User: The target is a carrier domain-containing protein from Paenibacillaceae, possibly just one domain of it: MIQLTKEQEIMGFLRKTIANLTENPALEQELEDDQLIQQAGMDSVRIIKLIVEIELNYEIAFDDDELLTENFATLKVIGEQINQKLGVSL

The starting design is a 74-residue minibinder: QEYLLLLFPKLSRKVMEMVEENIPIPSPETRTKVRILIRRAVLKVLEKDGGSPEDIEEELKEIGKEVIKEVARQ

Computed backbone of the complex, before any changes:
């Protein structure tokens, strides 16, 4: 029996949101977990948009000192940031 | 453009400080909602081309005034 984990749901949200922000639907499936998203079309503005979408969707707020490029460099790292914020709340 | 990730939290923090200095935030939940609103508004300001620093400051003050009014209505 398999059901989606919290991490799988977060990764699905990130993939869909990045595909939408880049206007590239193929990225939803083709973006690798450890691929640098800036090299896949996520410039600084799109990364800020992604951060805001995360904060809205999960009702969390990243601290100002957490808004660093390395904390949002890949799907894997972004998922870890979200999990840390949700884990503390849950 | 590369400075947006550096500038965005600084500008958002300035607006939040203005709000907190002028009106009490009634709960941590409301504080989180206010931070999200401020961040969305600051992002819209930063997406505009070519403002002078003075134009950005004025827009940030207007964001703060609108947020203060919204909090006061709640």
């Amino acid at each position: 029996m398999i059901q989606l984990t919290k991490e799988q749901e977060i990764m699905g949200f990130l993939r869909k949101t990045i595909a939408n922000l880049t206007e590239n639907p193929a990225l939803e499936q083709e973006l690798e977990d450890d691929q640098l998203i800036q090299q896949a079309g996520m410039d600084s503005v799109r990364i800020i948009k992604l951060i805001v979408e995360i904060e809205l969707n999960y009702e969390i707020a990243f601290d100002d000192d957490e808004l660093l490029t390395e904390n949002f460099a890949t799907l894997k790292v972004i998922g870890e940031q979200i999990n840390q914020k949700l884990g503390v709340s849950l | 453009q590369e400075y947006l990730l550096l500038l965005f939290p600084k500008l958002s923090r300035k607006v939040m400080e203005m709000v907190e200095e002028n009106i009490p935030i009634p709960s941590p939940e409301t504080r989180t909602k206010v931070r999200i609103l401020i961040r969305r508004a600051v992002l819209k300001v930063l997406e505009k081309d070519g403002g002078s620093p003075e134009d950005i400051e004025e827009e940030l003050k207007e964001i703060g005034k609108e947020v203060i009014k919204e909090v006061a209505r709640q």

How does it sit?

Advisor: Every structure and binding outcome here is a computational prediction, not a measurement. The binder's first helix lies against target Ile48, Asp64 and Leu67. Its second runs along target Lys49, Val52 and Glu55 to the loop holding Ile60 and Phe62. Each candidate is compared with the parent, the best design so far.

User: In the binder, Phe8 in helix 1 packs against target Ile48 and Leu67, and Glu47 in helix 2 forms a salt bridge with target Lys49. Do Phe8Leu and Glu47Pro strengthen binding?

Advisor: No, predicted binding gets weaker, and no reliable pose emerges. Leucine may cover the hydrophobic patch less fully, while proline removes a charge and can disrupt a helix.

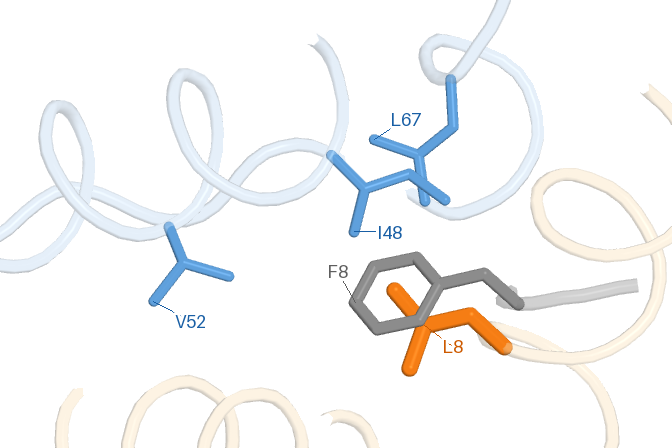
Phe8Leu near target Ile48, Val52 and Leu67, with the old side chain gray, the new one orange and the target blue. Dashes in these pictures mark polar contacts in a single prediction; the discussion ignores those that don't recur across predictions.

User: Gln1, at the binder's tip, makes a backbone hydrogen bond to target Ser44. Arg39 in helix 2 pairs with target Glu55 and Asp64 and hydrogen-bonds to the Phe62 backbone. After Gln1His and Arg39Tyr, does the binder attach better?

Advisor: No, it is predicted to attach less well, again with an uncertain pose. A bulky tyrosine may suit that acidic spot poorly, though either mutation could be responsible.

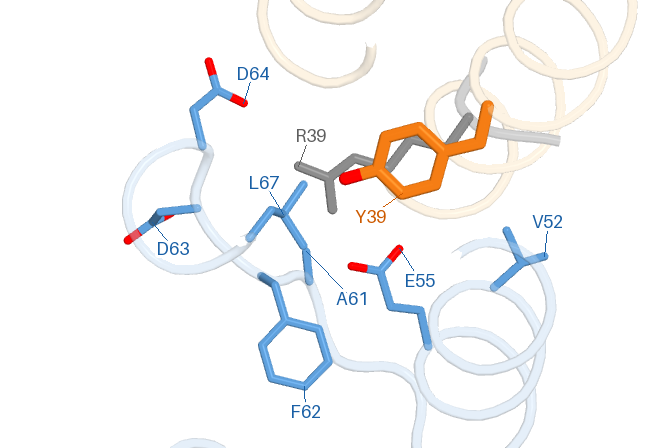
Arg39Tyr near target Glu55, Phe62 and Asp64.

User: In helix 1, Leu4 grazes target Val45 and Ile48, and Pro9 rests on target Asp64 and Leu67. What's the verdict on Leu4Glu with Pro9Ala?

Advisor: Favorable: much stronger predicted binding, so this becomes the parent. Glu4 meets target Ser44, and Ala9 keeps Leu67. Binder Leu5 shifts from target Ile48 to Leu67 and Leu68, and binder Leu43 also leaves Ile48. Removing proline plausibly lets the helix settle better, but the two effects aren't separated.

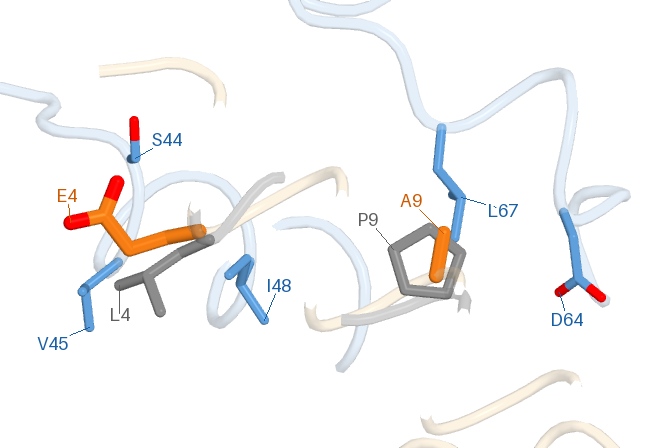
Pro9Ala and Leu4Glu near target Ser44, Ile48, Asp64 and Leu67.

User: Gln1 still bonds to target Ser44, and Glu2, starting helix 1, brushes target Ser44 and Thr69. Suppose Gln1Val and Glu2Phe are introduced. What happens?

Advisor: Binding is expected to weaken. Phe2 packs against target Gln38 and Ser44, but Val1 loses the hydrogen bond and only skims Thr69. This polar edge may offer hydrophobic side chains little.

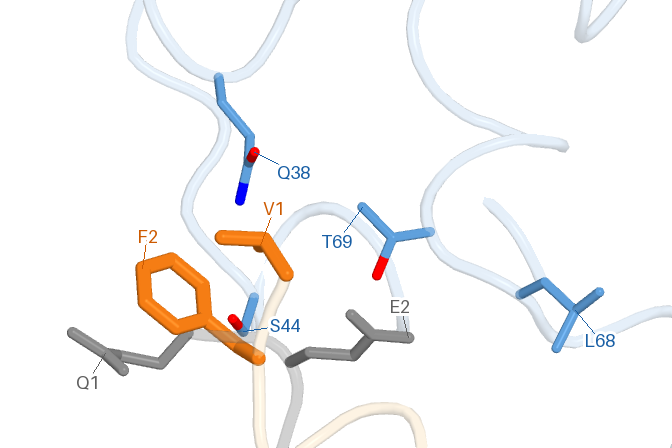
Glu2Phe and Gln1Val near target Gln38, Ser44 and Thr69.

User: Leu43 in helix 2 lies on target Lys49 and Val52. Does changing it and the Ser44-bonded tip, with Gln1Met and Leu43Val, leave affinity intact?

Advisor: No, predicted affinity drops. Met1 trades the hydrogen bond for packing on target Gln38, Ser44, Ile47 and Thr69. Val43 touches target Ile48 and Lys49 but misses Val52, and binder Ala9 leaves Leu67. New contacts at the tip apparently don't offset the losses.

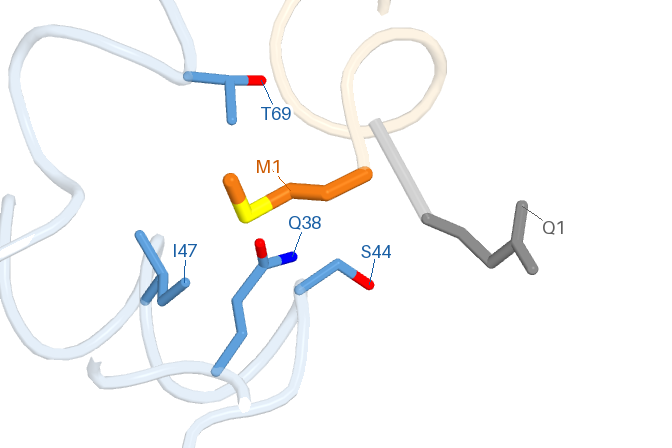
Gln1Met near target Gln38, Ser44, Ile47 and Thr69.

User: Ser12 in helix 1 hardly reaches target Asp64, and Gln1 has its bond to Ser44. Does a candidate with Gln1Ser and Ser12Arg retain less affinity than the parent?

Advisor: Yes, far less, by prediction. Ser1 keeps the bond, while Arg12 pairs with target Glu55 and Asp64 and bonds to the Phe62 backbone. However, binder Thr32, Arg35 and Ile36 lose contacts with target Ile60, Phe62 and Glu55, respectively. A further arginine at Arg39's site may crowd helix 2 aside.

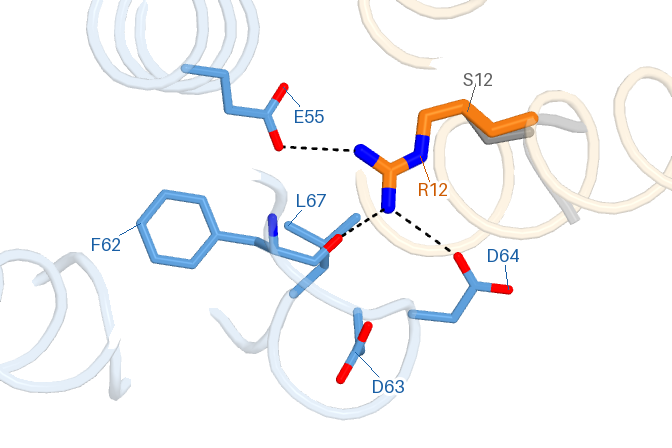
Ser12Arg near target Glu55, Phe62 and Asp64.

User: Lys10 in helix 1 has no lasting target contact, whereas Arg39 engages target Glu55, Asp64 and the Phe62 backbone. Do Lys10Glu and Arg39His strengthen binding?

Advisor: Yes, predicted binding strengthens, and both mutations carry forward. His39 packs against and hydrogen-bonds to target Glu55, giving up the salt bridges and Phe62 bond. Binder Arg35 loses its Phe62 bond too. A compact polar ring may fit more comfortably, though Glu10, which makes no steady contact, could help indirectly.

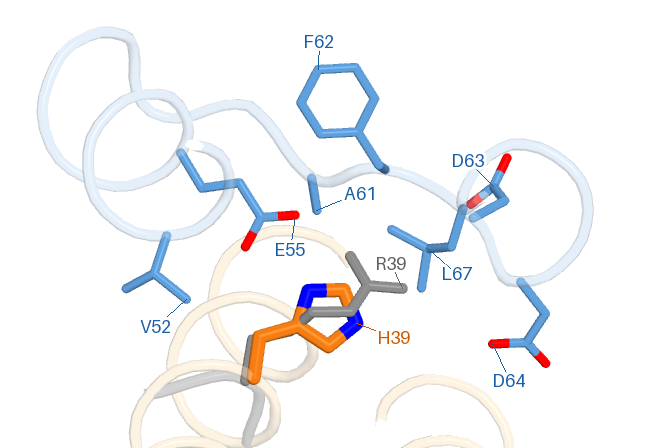
Arg39His near target Glu55, Phe62 and Asp64.

User: His39 now holds target Glu55, and neighboring Arg40 lies across target Val52 and Leu56. After His39Phe and Arg40Leu, is attachment better?

Advisor: No, it is predicted to be much worse. Both new residues keep the packing, but phenylalanine cannot hydrogen-bond to Glu55, and binder Arg35 swaps its salt bridge with target Asp63 for the Phe62 bond. Leaving an acid against a nonpolar ring is a plausible cost.

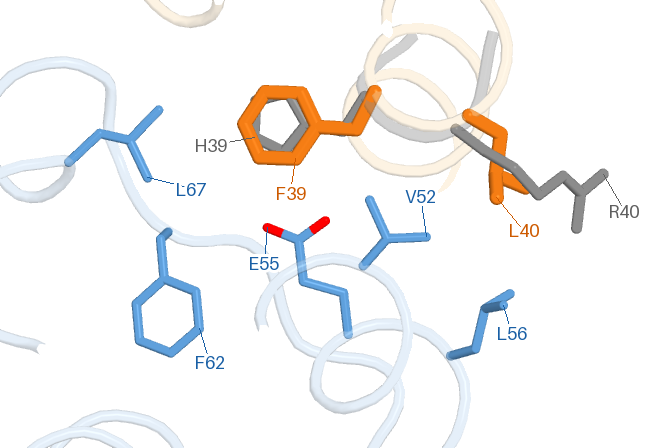
His39Phe and Arg40Leu near target Val52, Glu55 and Leu56.

User: Ala9 touches target Leu67, and Arg40 covers target Val52 and Leu56. What's the verdict on Ala9His with Arg40Thr?

Advisor: Unfavorable: weaker predicted binding. His9 still touches target Leu67, but binder Leu5 loses it, and short Thr40 scarcely reaches Val52 and Leu56. Thinner packing on both helices may be the reason.

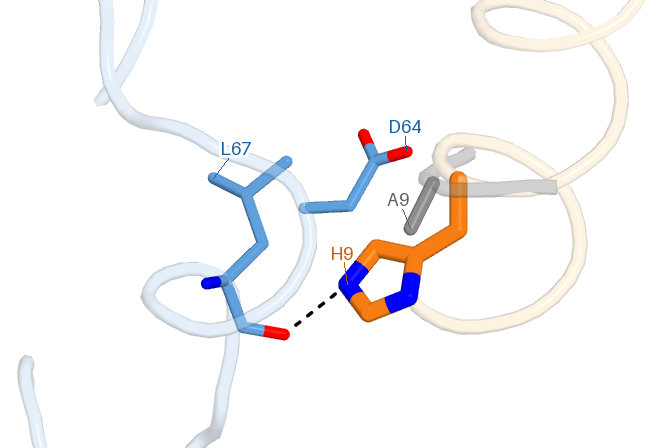
Ala9His near target Asp64 and Leu67.

User: In this parent, Leu43 contacts target Ile48, Lys49 and Val52, while Leu46, a turn further on, grazes Ile48. What would Leu43Ile and Leu46Tyr do?

Advisor: Binding is expected to weaken sharply. Tyr46 packs on target Ile48, but Ile43 misses Val52, as valine did, and binder Glu47 loses its salt bridge to Lys49. Branching near the backbone may fit poorly at 43, or tyrosine may displace the helix.

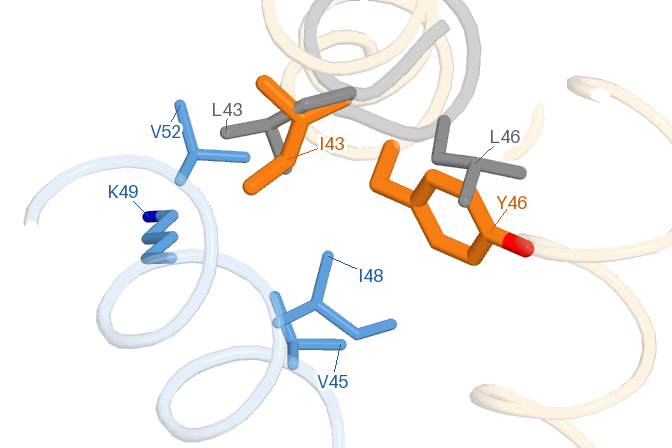
Leu43Ile and Leu46Tyr near target Ile48, Lys49 and Val52.

User: Leu5 sits on target Leu67 and Leu68, and Glu47 pairs with target Lys49. Do Leu5Lys and Glu47Gln leave affinity intact?

Advisor: No, computed affinity drops steeply. Lys5 leaves the leucines for target Ile48 and a hydrogen bond to Thr69. Gln47 touches Lys49 without a salt bridge, and binder Ala9 and Arg13 lose their packing. Giving up both a hydrophobic anchor and a charge pair probably explains it.

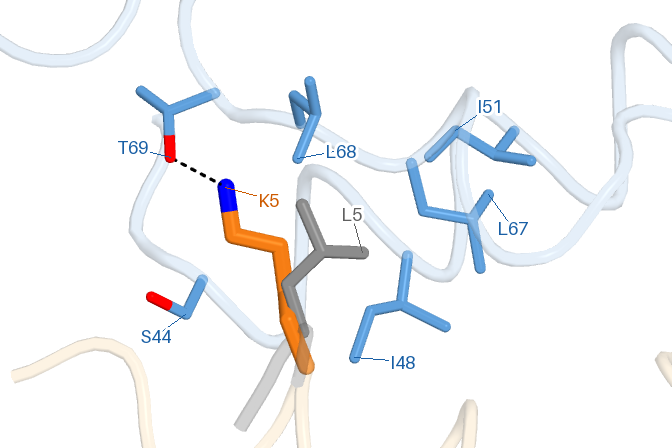
Leu5Lys near target Ile48, Leu67, Leu68 and Thr69.

User: In helix 2, Thr32 touches target Ile60, and Ile36 nestles among target Glu55, Leu56, Glu59 and Ile60. With Thr32Leu and Ile36Phe, does the candidate retain less affinity?

Advisor: Yes, it is predicted to retain much less. Leu32 adds target Ala61, but Phe36 loses Glu59 and Ile60, and binder Arg40 slips off Val52. The larger side chains may not fit where the target's helix meets its loop.

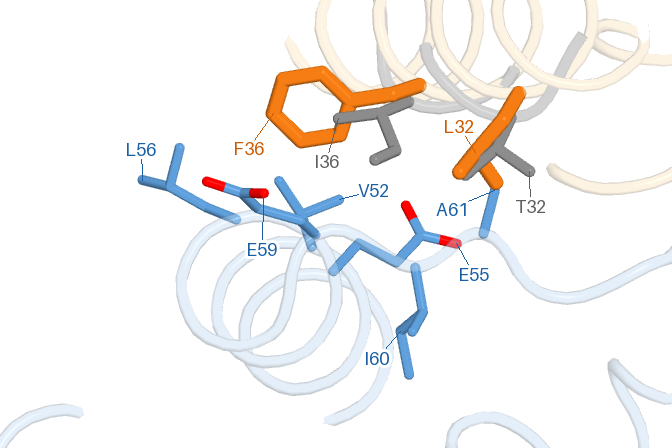
Ile36Phe and Thr32Leu near target Glu55, Leu56, Glu59 and Ile60.

User: Gln1 bonds to target Ser44, and Leu46 lightly touches target Ile48. Do Gln1Leu and Leu46Ala strengthen binding?

Advisor: No, modelled binding gets much weaker. Neither new residue keeps a steady target contact. Such small losses don't fully explain the drop; Leu46 might also support the binder's fold.

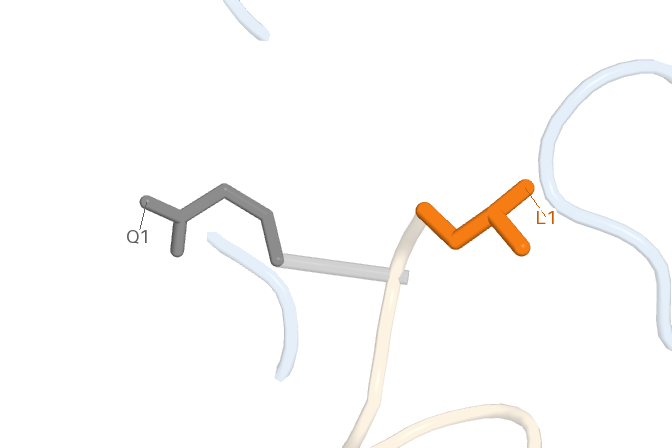
Gln1Leu with the old binder laid onto the new pose, and no target residue close enough to draw.

User: Glu21 in helix 1 and Leu60 in helix 3 have no stable target contacts. After Glu21Ser and Leu60Met, does the binder attach better?

Advisor: No, it is predicted to attach about as before, so the parent stays. Both new residues remain off the interface, which likely accounts for that.

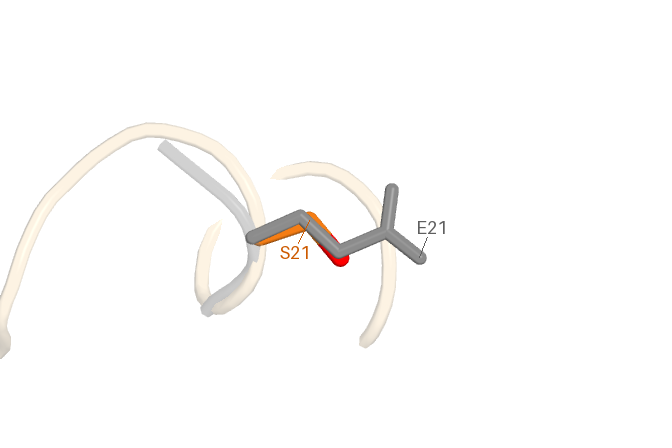
Glu21Ser, with no target residue close enough to draw.

User: Glu4 rests on target Ser44, and Arg40 on target Val52 and Leu56. What's the verdict on Glu4Leu with Arg40Lys?

Advisor: Indifferent: no real predicted change, and neither is kept. Leu4 adds target Val45 and Ile48, binder Arg13 gains a salt bridge with Asp64, and Lys40 merely brushes Val52. Gains and losses may cancel. Tolerating leucine again hints that Pro9Ala drove the earlier large gain, without isolating it.

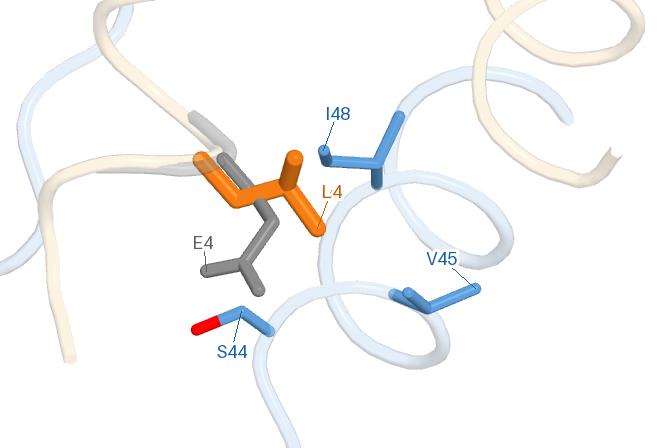
Glu4Leu near target Ser44, Val45 and Ile48.

User: Glu2 skims target Ser44 and Thr69, and Ala9 touches target Leu67. Suppose Glu2Asp and Ala9Arg are introduced?

Advisor: The predictions show little change, so the parent stands. Asp2 hydrogen-bonds to target Thr69 and Arg9 keeps Leu67, while binder Arg13 stops packing on Asp64. Position 9 evidently need not be small.

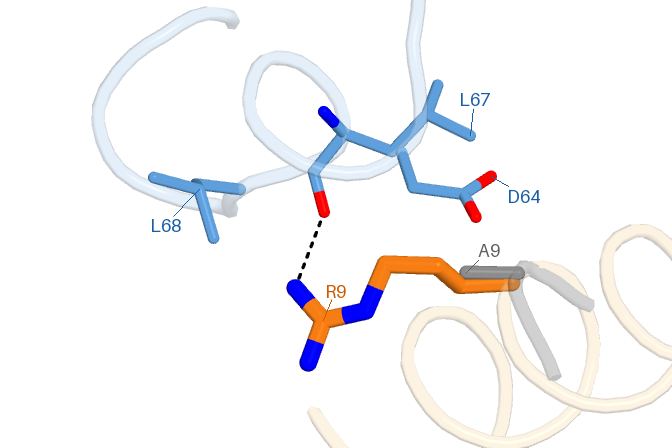
Ala9Arg near target Asp64, Leu67 and Leu68.

User: Which design is best overall?

Advisor: The one carrying Leu4Glu, Pro9Ala, Lys10Glu and Arg39His, with a confidently modelled interface and far better predicted binding than the start: QEYELLLFAELSRKVMEMVEENIPIPSPETRTKVRILIHRAVLKVLEKDGGSPEDIEEELKEIGKEVIKEVARQ

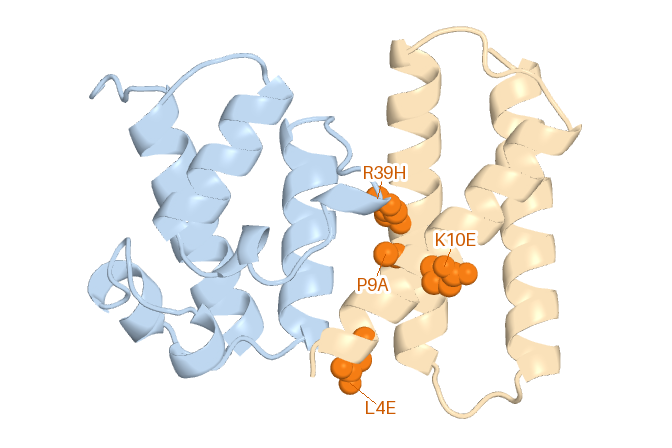
The final complex, with the target pale blue, the binder pale orange and the changed side chains as orange spheres.

User: What does this target want from a binder?

Advisor: Mutations came in pairs, so individual preferences are inferences. In helix 1, the predictions favor hydrophobic Leu5 and Phe8 over target Ile48, Leu67 and Leu68, with a helix-friendly residue at 9. In helix 2, they favor Ile36 beside target Leu56 and Ile60, a compact hydrogen-bonding His39 at Glu55, a long side chain at 40 near Val52, and Leu43 spanning Ile48, Lys49 and Val52. Binder Arg35 supplies positive charge for target Asp63 and Asp64, and binder Glu47 negative charge for Lys49.

They disfavor helix prolines, hydrophobic replacements for Gln1, arginine at 12, extra bulk at 32 and 36, phenylalanine or tyrosine at 39, and valine or isoleucine at 43. An added contact is a poor trade when it displaces the packing that holds the two helices on the target.